The target is the bacterial SsrA-binding protein.

Target sequence: MAEKSTRTIANNKKARFNYEITDQYEAGLVLVGSEVKSLRDGAVNLKEAYCKIAQNGELFVYQMSISQYPFSFHSNHDPLRPRKLLLNKKEIRKISDMMNIKGCSLIPLSLYIKGNRIKMKVGVGRGKKLYDKRQTMKERDAKLEVNRMNKQKDYSD

Starting minibinder: MSEEEKRAVEYLKNGIKLTKEIMDELNYLEIPYPMKDGKTVTAYYFPNSNVFILVTEDGIEILSQ

Co-folded model of the target and the binder:
Amino acid sequence: MAEKSTRTIANNKKARFNYEITDQYEAGLVLVGSEVKSLRDGAVNLKEAYCKIAQNGELFVYQMSISQYPFSFHSNHDPLRPRKLLLNKKEIRKISDMMNIKGCSLIPLSLYIKGNRIKMKVGVGRGKKLYDKRQTMKERDAKLEVNRMNKQKDYSD
Amino acid sequence: MSEEEKRAVEYLKNGIKLTKEIMDELNYLEIPYPMKDGKTVTAYYFPNSNVFILVTEDGIEILSQ
């Protein structure tokens, strides 16, 4: 009867506008009790979050804000503490190789419950704003000059 | 805790893994939890009771709310 289910906790909409995502990975998260309670209520913000492989070779998410849980007076968390992400060794190696490419970033895309576990979708991508600005301006200029015959300049020069 | 959650705790104390069949009637999350020594253990969170249960090498620890 019960099928594997997925319930979204948060999406990083800014990531879709800012990055061209080429690869995605599903990671586990190492969390403390008060954080899990806050996530149950959706009290998380991914807008400024990013991921990095730390010097010890472990993967972390930074600037992922999880609000303090108001009913955890004895033990509560720093909203912005770095949190360890769990991927197998093969996946971490592949990400590490991609991060050697200039301009690549590792971005949290979404946070969700899958079955009985909390998961994060992590994307590898390149910054889209510089490329999109240049391409958007070229596309806009080309559309404004659509009446020019043979607008195809030899860009292969 | 509910009687079902108490039963789950007894299973864990006896080293019995919580299989899908045993846990199908319970609402829980399985959470990787950081220990002070840098090790990561499995915690079980029961949202209906707001209870955390840590499973460590030394046994079961119930975290108060």
């Amino acid at each position: 009867m019960a099928e594997k289910s997925t319930r979204t906790i948060a999406n990083n909409k800014k990531a879709r506008f800012n990055y061209e995502i080429t690869d995605q990975y599903e990671a586990g998260l190492v969390l403390v009790g008060s954080e899990v309670k806050s996530l149950r209520d959706g009290a998380v913000n991914l807008k400024e979050a990013y991921c990095k492989i730390a010097q010890n070779g472990e993967l972390f998410v930074y600037q992922m804000s999880i609000s303090q849980y108001p009913f955890s007076f004895h033990s509560n968390h720093d909203p912005l503490r770095p949190r360890k992400l769990l991927l197998n060794k093969k996946e971490i190696r592949k990400i590490s190789d991609m991060m050697n490419i200039k301009g690549c970033s590792l971005i949290p895309l979404s946070l969700y419950i899958k079955g009985n576990r909390i998961k994060m979708k992590v994307g590898v991508g390149r910054g889209k704003k510089l490329y999109d600005k240049r391409q958007t301006m070229k596309e806009r200029d080309a559309k404004l000059e659509v009446n020019r015959m043979n607008k195809q300049k030899d860009y292969s020069d | 805790m509910s009687e079902e959650e108490k039963r789950a705790v007894e299973y864990l104390k006896n080293g019995i893994k919580l299989t899908k069949e045993i846990m199908d009637e319970l609402n829980y999350l399985e959470i990787p939890y950081p220990m002070k020594d840098g090790k990561t253990v499995t915690a079980y969170y029961f949202p209906n009771s707001n209870v955390f249960i840590l499973v460590t090498e030394d046994g079961i620890e119930i975290l108060s709310q």

All structures and binding outcomes described here are computed predictions, not measurements.

The first candidate carries Y45F in the binder's second strand, where Y45 rests against target V36 and K37 and hydrogen-bonds to R40. Predicted binding is essentially unchanged, so the starting design remains the incumbent. F45 loses the hydrogen bond but touches all three residues, which suggests that the hydroxyl is dispensable.

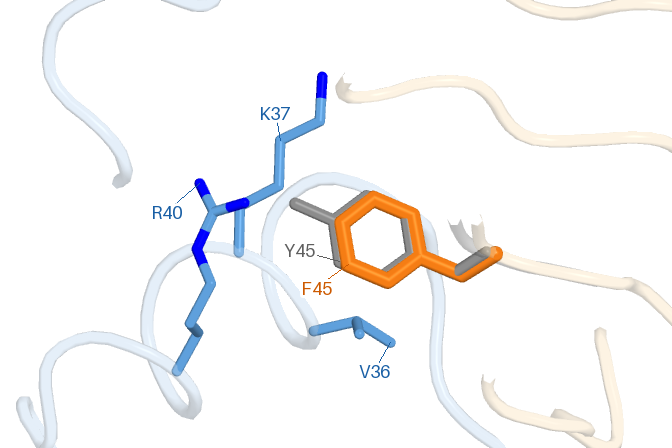
Y45F, with the old side chain in gray, the new one in orange and target V36, K37 and R40 in blue. Each close-up shows one of several predicted models, with close polar atoms joined by dashes; a bond that most other predictions lack is treated as absent in the text.

Next, E30H is paired with N50Y. E30, in the first strand, makes a backbone hydrogen bond with target N116 and a salt bridge with R117; N50, in the third, touches target K37. This is a far poorer predicted binder, with no reliable bound structure. Losing the salt bridge may contribute, as may the bulk of tyrosine.

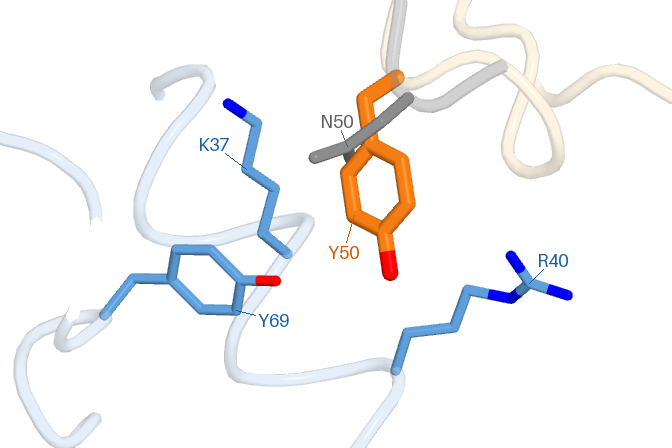
N50Y beside target K37, R40 and Y69.

E30K and N50T replace the same two partners of target R117 and K37. Again the result is a much poorer predicted binder that cannot be placed with confidence. Lysine would set a positive charge beside R117, a plausible penalty, though its effect is not isolated.

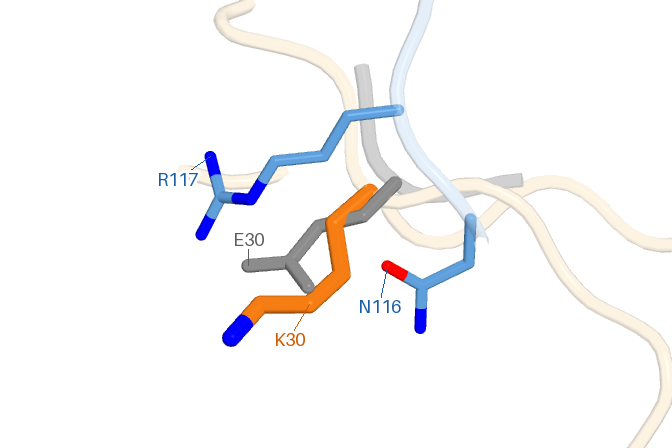
E30K with target N116 and R117.

K20I alters a second-helix residue that grazes target A2, while F52W enlarges a third-strand ring lying against target G33, V36 and K37. Together they give a poorer predicted binder. Its position on the target is uncertain, so an awkward fit of tryptophan against that target helix is only a guess.

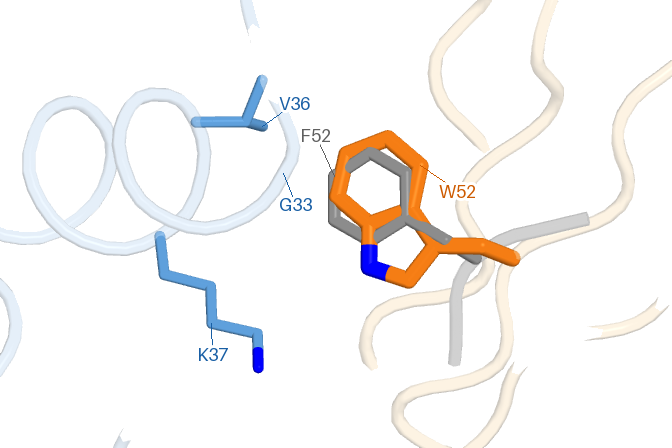
F52W with target G33, V36 and K37.

I31W and P34W both fall in the first strand. Binder I31 sits among target L31, V36 and I118, and P34 meets target V30 and V32. The candidate is a far poorer predicted binder and has no dependable pose. Either large ring might keep the strand from approaching the target.

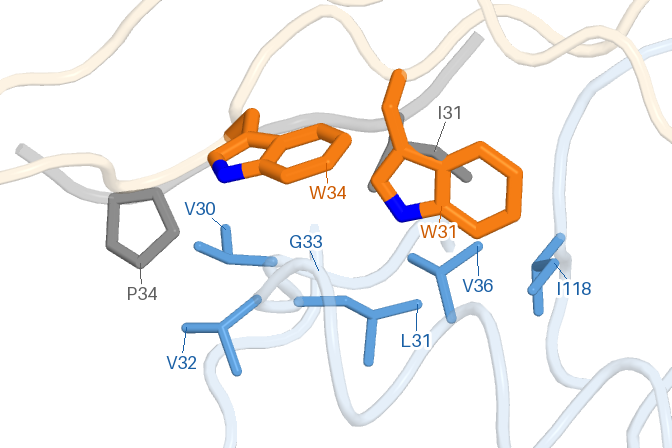
I31W and P34W among target V30, L31, V32, V36 and I118.

Y33F changes a ring touching target V32, and F52H changes the ring over target G33, V36 and K37. A much poorer predicted binder results, without trustworthy contacts to inspect. Histidine may be too polar for this patch, but the missing tyrosine hydroxyl could also matter.

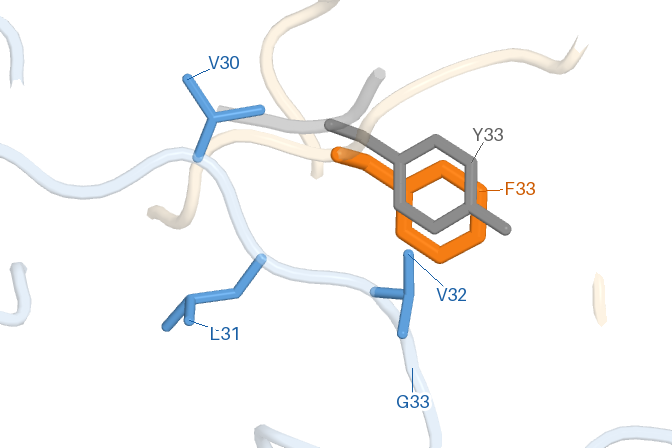
Y33F laid onto the incumbent's pose, near target V30, L31, V32 and G33.

K20W and F52I revisit the glancing contact with target A2 and the packing on G33, V36 and K37. This too is a far poorer predicted binder, with an unresolved pose. Branched isoleucine may not cover the target helix as a flat ring does, although K20W could share the blame.

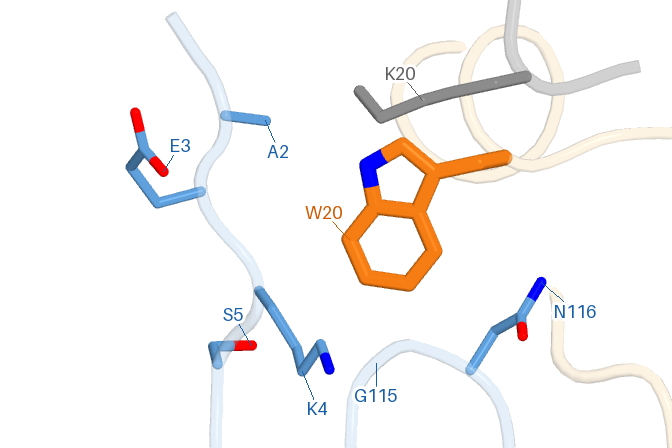
K20W laid onto the incumbent's pose, near target A2, E3, K4 and N116.

P34L alone replaces the first-strand proline that contacts target V30 and V32. The candidate is a far better predicted binder and becomes the incumbent. L34 packs against V32 and forms a backbone hydrogen bond with target L31. Proline has no backbone NH to donate, so the mutation probably extends the pairing between the chains while keeping a nonpolar side chain. Elsewhere, binder Y33 gains contact with target G33, and binder P47 loses a hydrogen bond to target R40.

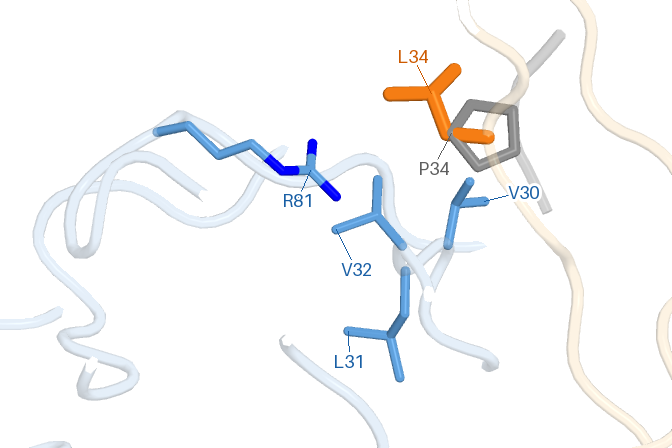
P34L with target V30, L31, V32 and R81.

On this new background, F52K replaces the ring that covers target G33, V36 and K37. That mutation alone makes a far poorer predicted binder. No reliable complex emerges, but lysine would plausibly sacrifice nonpolar packing and bring a like charge near K37.

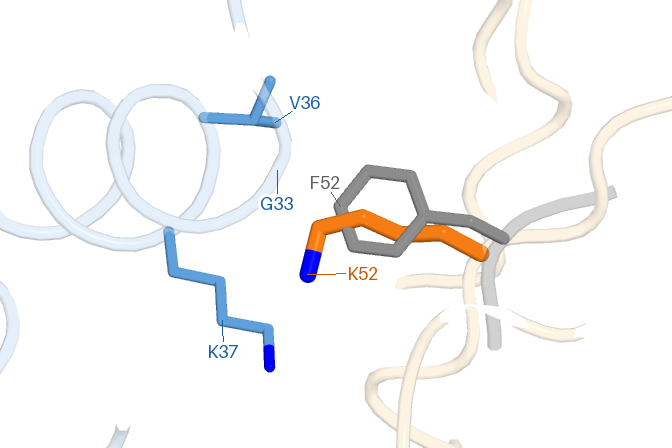
F52K laid onto the incumbent's pose, with target G33, V36 and K37.

E25T changes a second-helix residue with no persistent target contact, and L34D changes the leucine that bonds to target L31 and touches V32. The pair yields a much poorer predicted binder. T25 still has no steady contact. D34 keeps the backbone bond, touches target V30 and forms a salt bridge with R81, but leaves V32. The backbone bond thus seems insufficient by itself: removing water from a charge beside these valines may cost more than the bridge returns, though E25T is not ruled out.

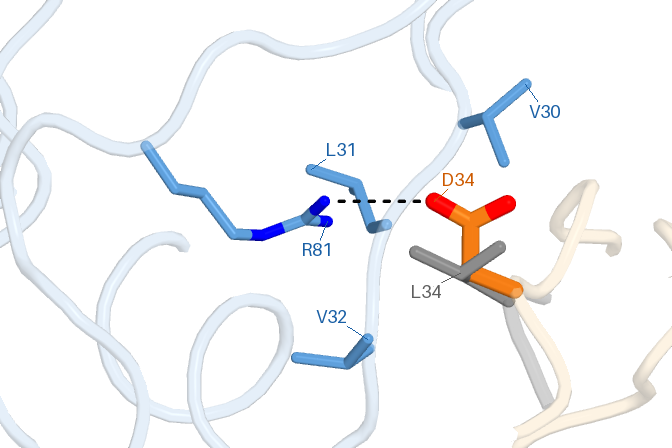
L34D with target V30, L31, V32 and R81.

E30D shortens the salt-bridge partner of target R117, while Y33E replaces the ring on target V32 and G33. The candidate is a far poorer predicted binder, and its placement is unreliable. Aspartate may fall short of R117, and glutamate is probably ill suited to packing against valine.

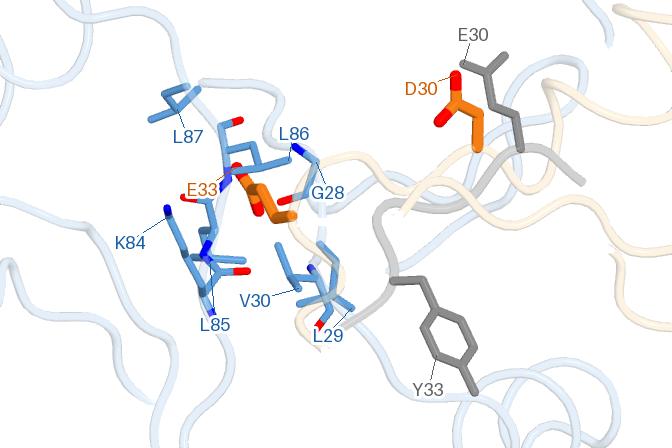
Y33E and E30D laid onto the incumbent's pose, with target L29, V30, K84 and L86.

L29Y comes with L54V. Binder L29, in the first strand, contacts target R40, I113 and N116; L54, in the third, has no lasting contact. This is a poorer predicted binder. Y29 retains I113 and N116 but loses R40, and V54 stays out of the interface. The ring may fit less well, or valine may disturb the binder's own packing.

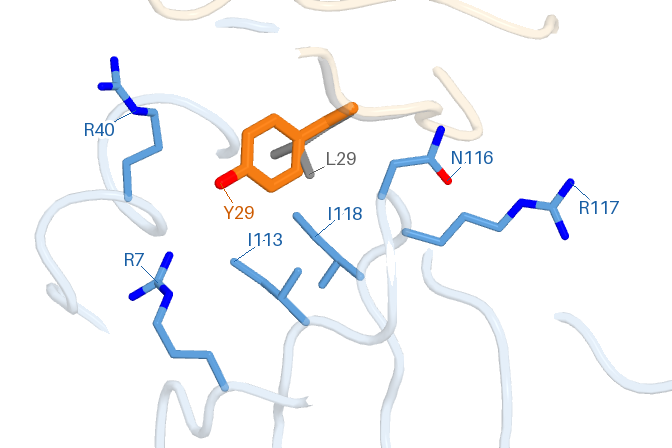
L29Y with target R40, I113, N116 and I118.

E30L replaces the glutamate that engages target N116 and R117. Alongside it, P32V replaces a proline that touches target V30 and L86 and bonds to the backbone of target L31. The outcome is a poorer predicted binder. Its pose shifts: L30 meets target I113 and N116, binder V32 meets target V36, and binder I31 takes over the backbone bond with N116. One or both original residues probably help hold the strand in register.

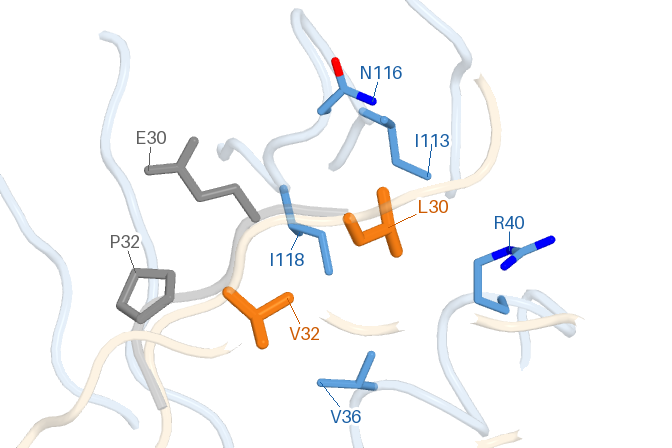
E30L and P32V, with the old binder laid onto the new pose, near target V36, I113 and N116.

Y28H and L29H alter neighbors: Y28 touches and hydrogen-bonds to target N116, and binder L29 lies against target R40, I113 and N116. They produce a much poorer predicted binder. H28 preserves its interactions, whereas H29 keeps only I113, making position 29 the likelier cause.

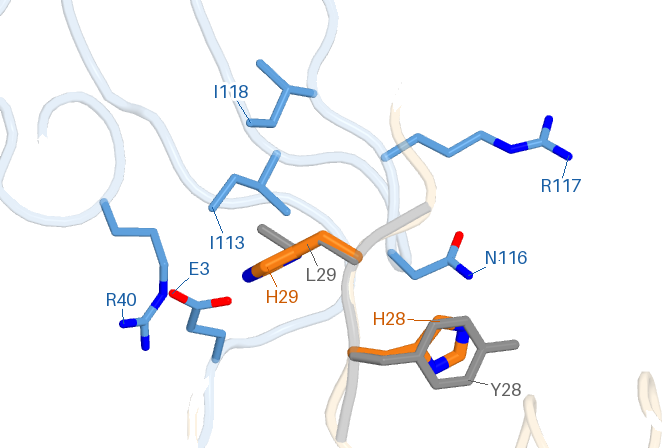
L29H and Y28H with target R40, I113 and N116.

L29A trims the side chain touching target R40, I113 and N116, and E30F replaces the acid paired with target R117. Here too the candidate is a far poorer predicted binder, with no credible pose. Reduced packing and the missing salt bridge are both reasonable explanations.

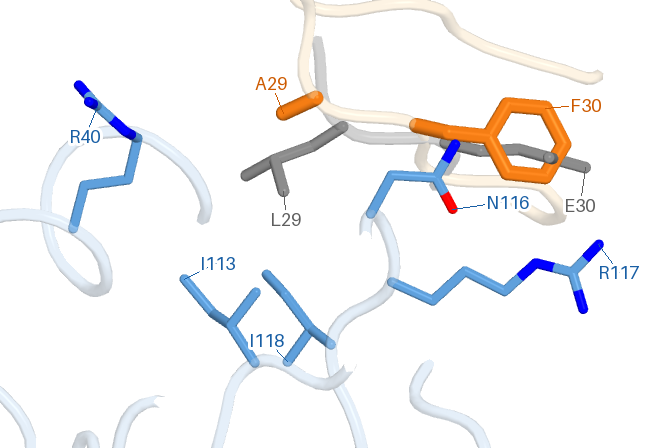
E30F and L29A laid onto the incumbent's pose, with target R40, I113, N116 and R117.

T40I changes a second-strand contact with target V30, and N50D changes the residue resting on target K37. This is a better predicted binder, and both mutations join P34L in the incumbent. I40 reaches target K84 as well as V30, while D50 forms a salt bridge with K37. Added nonpolar surface, complementary charge or both could account for the gain.

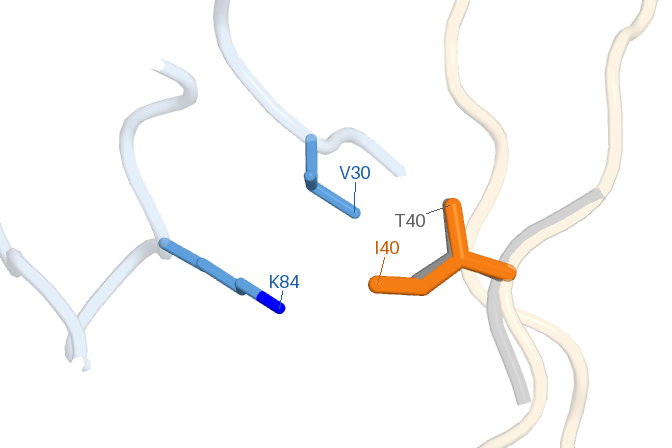
T40I with target V30 and K84.

Y28S and L29Q follow. In this incumbent, Y28 only brushes target N116, while binder L29 contacts target R40, I113, N116 and I118. The candidate is a comparable predicted binder, and neither mutation is kept. S28 makes a backbone hydrogen bond to N116, which binder M23 and D24 also engage. Q29 touches N116 and hydrogen-bonds to R40. These new interactions may offset the lost packing on the target's isoleucines.

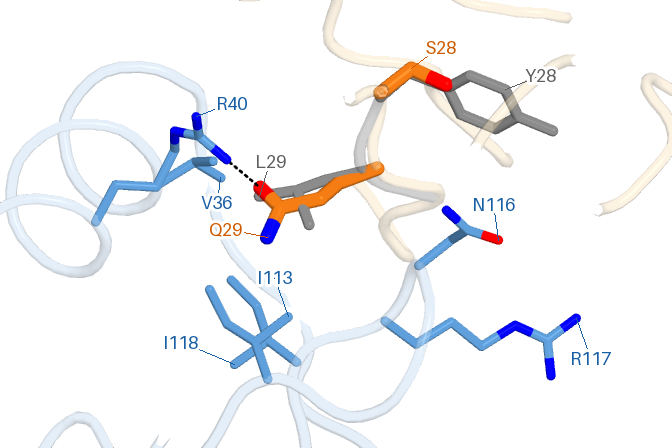
L29Q and Y28S with target R40, I113, N116 and I118.

Y28I replaces the same tyrosine beside target N116, and P47V changes a loop residue lying on target R40. The result is a better predicted binder, which becomes the incumbent. V47 keeps the R40 contact. Target N116 gains a backbone hydrogen bond from I28, packing from M23 and a hydrogen bond from D24, and binder Y33 bonds to the backbone of target G33. Similar N116 contacts accompany Y28S and L29Q without a net gain, so they may not be the whole explanation.

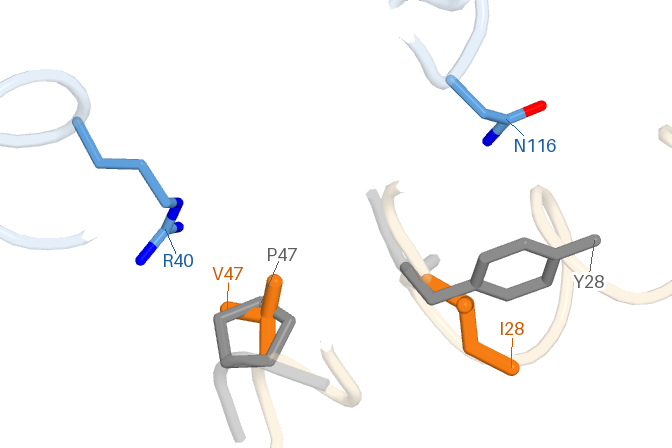
P47V and Y28I with target R40 and N116.

The best design overall carries Y28I, P34L, T40I, P47V and N50D. It is a far better predicted binder than the start, with a confidently modelled interface.

Final sequence: MSEEEKRAVEYLKNGIKLTKEIMDELNILEIPYLMKDGKIVTAYYFVNSDVFILVTEDGIEILSQ

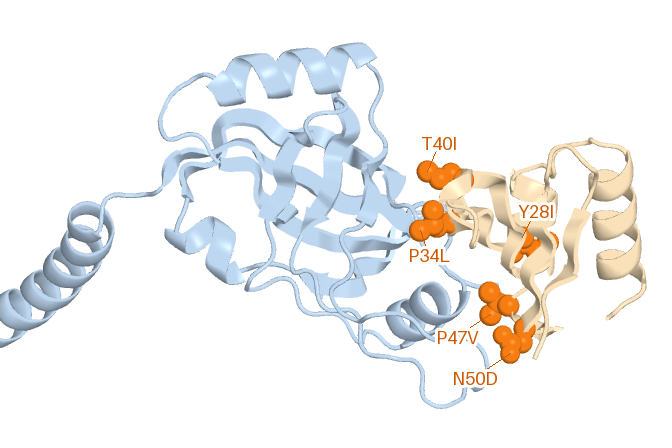
The final complex, with the target in pale blue, the binder in pale orange and side chains that differ from the start as orange spheres.

Against this target, the predictions favor a binder strand anchored by backbone hydrogen bonds, from positions 28 and 30 to target N116 and from 32 and 34 to target L31. The clearest preference is for leucine over proline at 34, offering both a backbone NH and a nonpolar side chain. Along that strand, the favored design keeps E30 opposite target R117, aliphatic I31 against target L31, V36 and I118, P32 against target V30 and L86, and Y33 over target V32 and G33. Position 29 suits leucine, though glutamine is tolerated alongside S28.

Against the target helix bearing V36, K37 and R40, the predictions favor phenylalanine at 52 and either tyrosine or phenylalanine at 45. Nonpolar I40 with acidic D50, and branched I28 with V47, are supported only as pairs. Lysine at 52 is the clearest thing to avoid. The paired mutations also caution against replacing E30 or P32, putting acids at 33 or 34, crowding the strand with tryptophans, and using alanine, histidine or tyrosine at 29.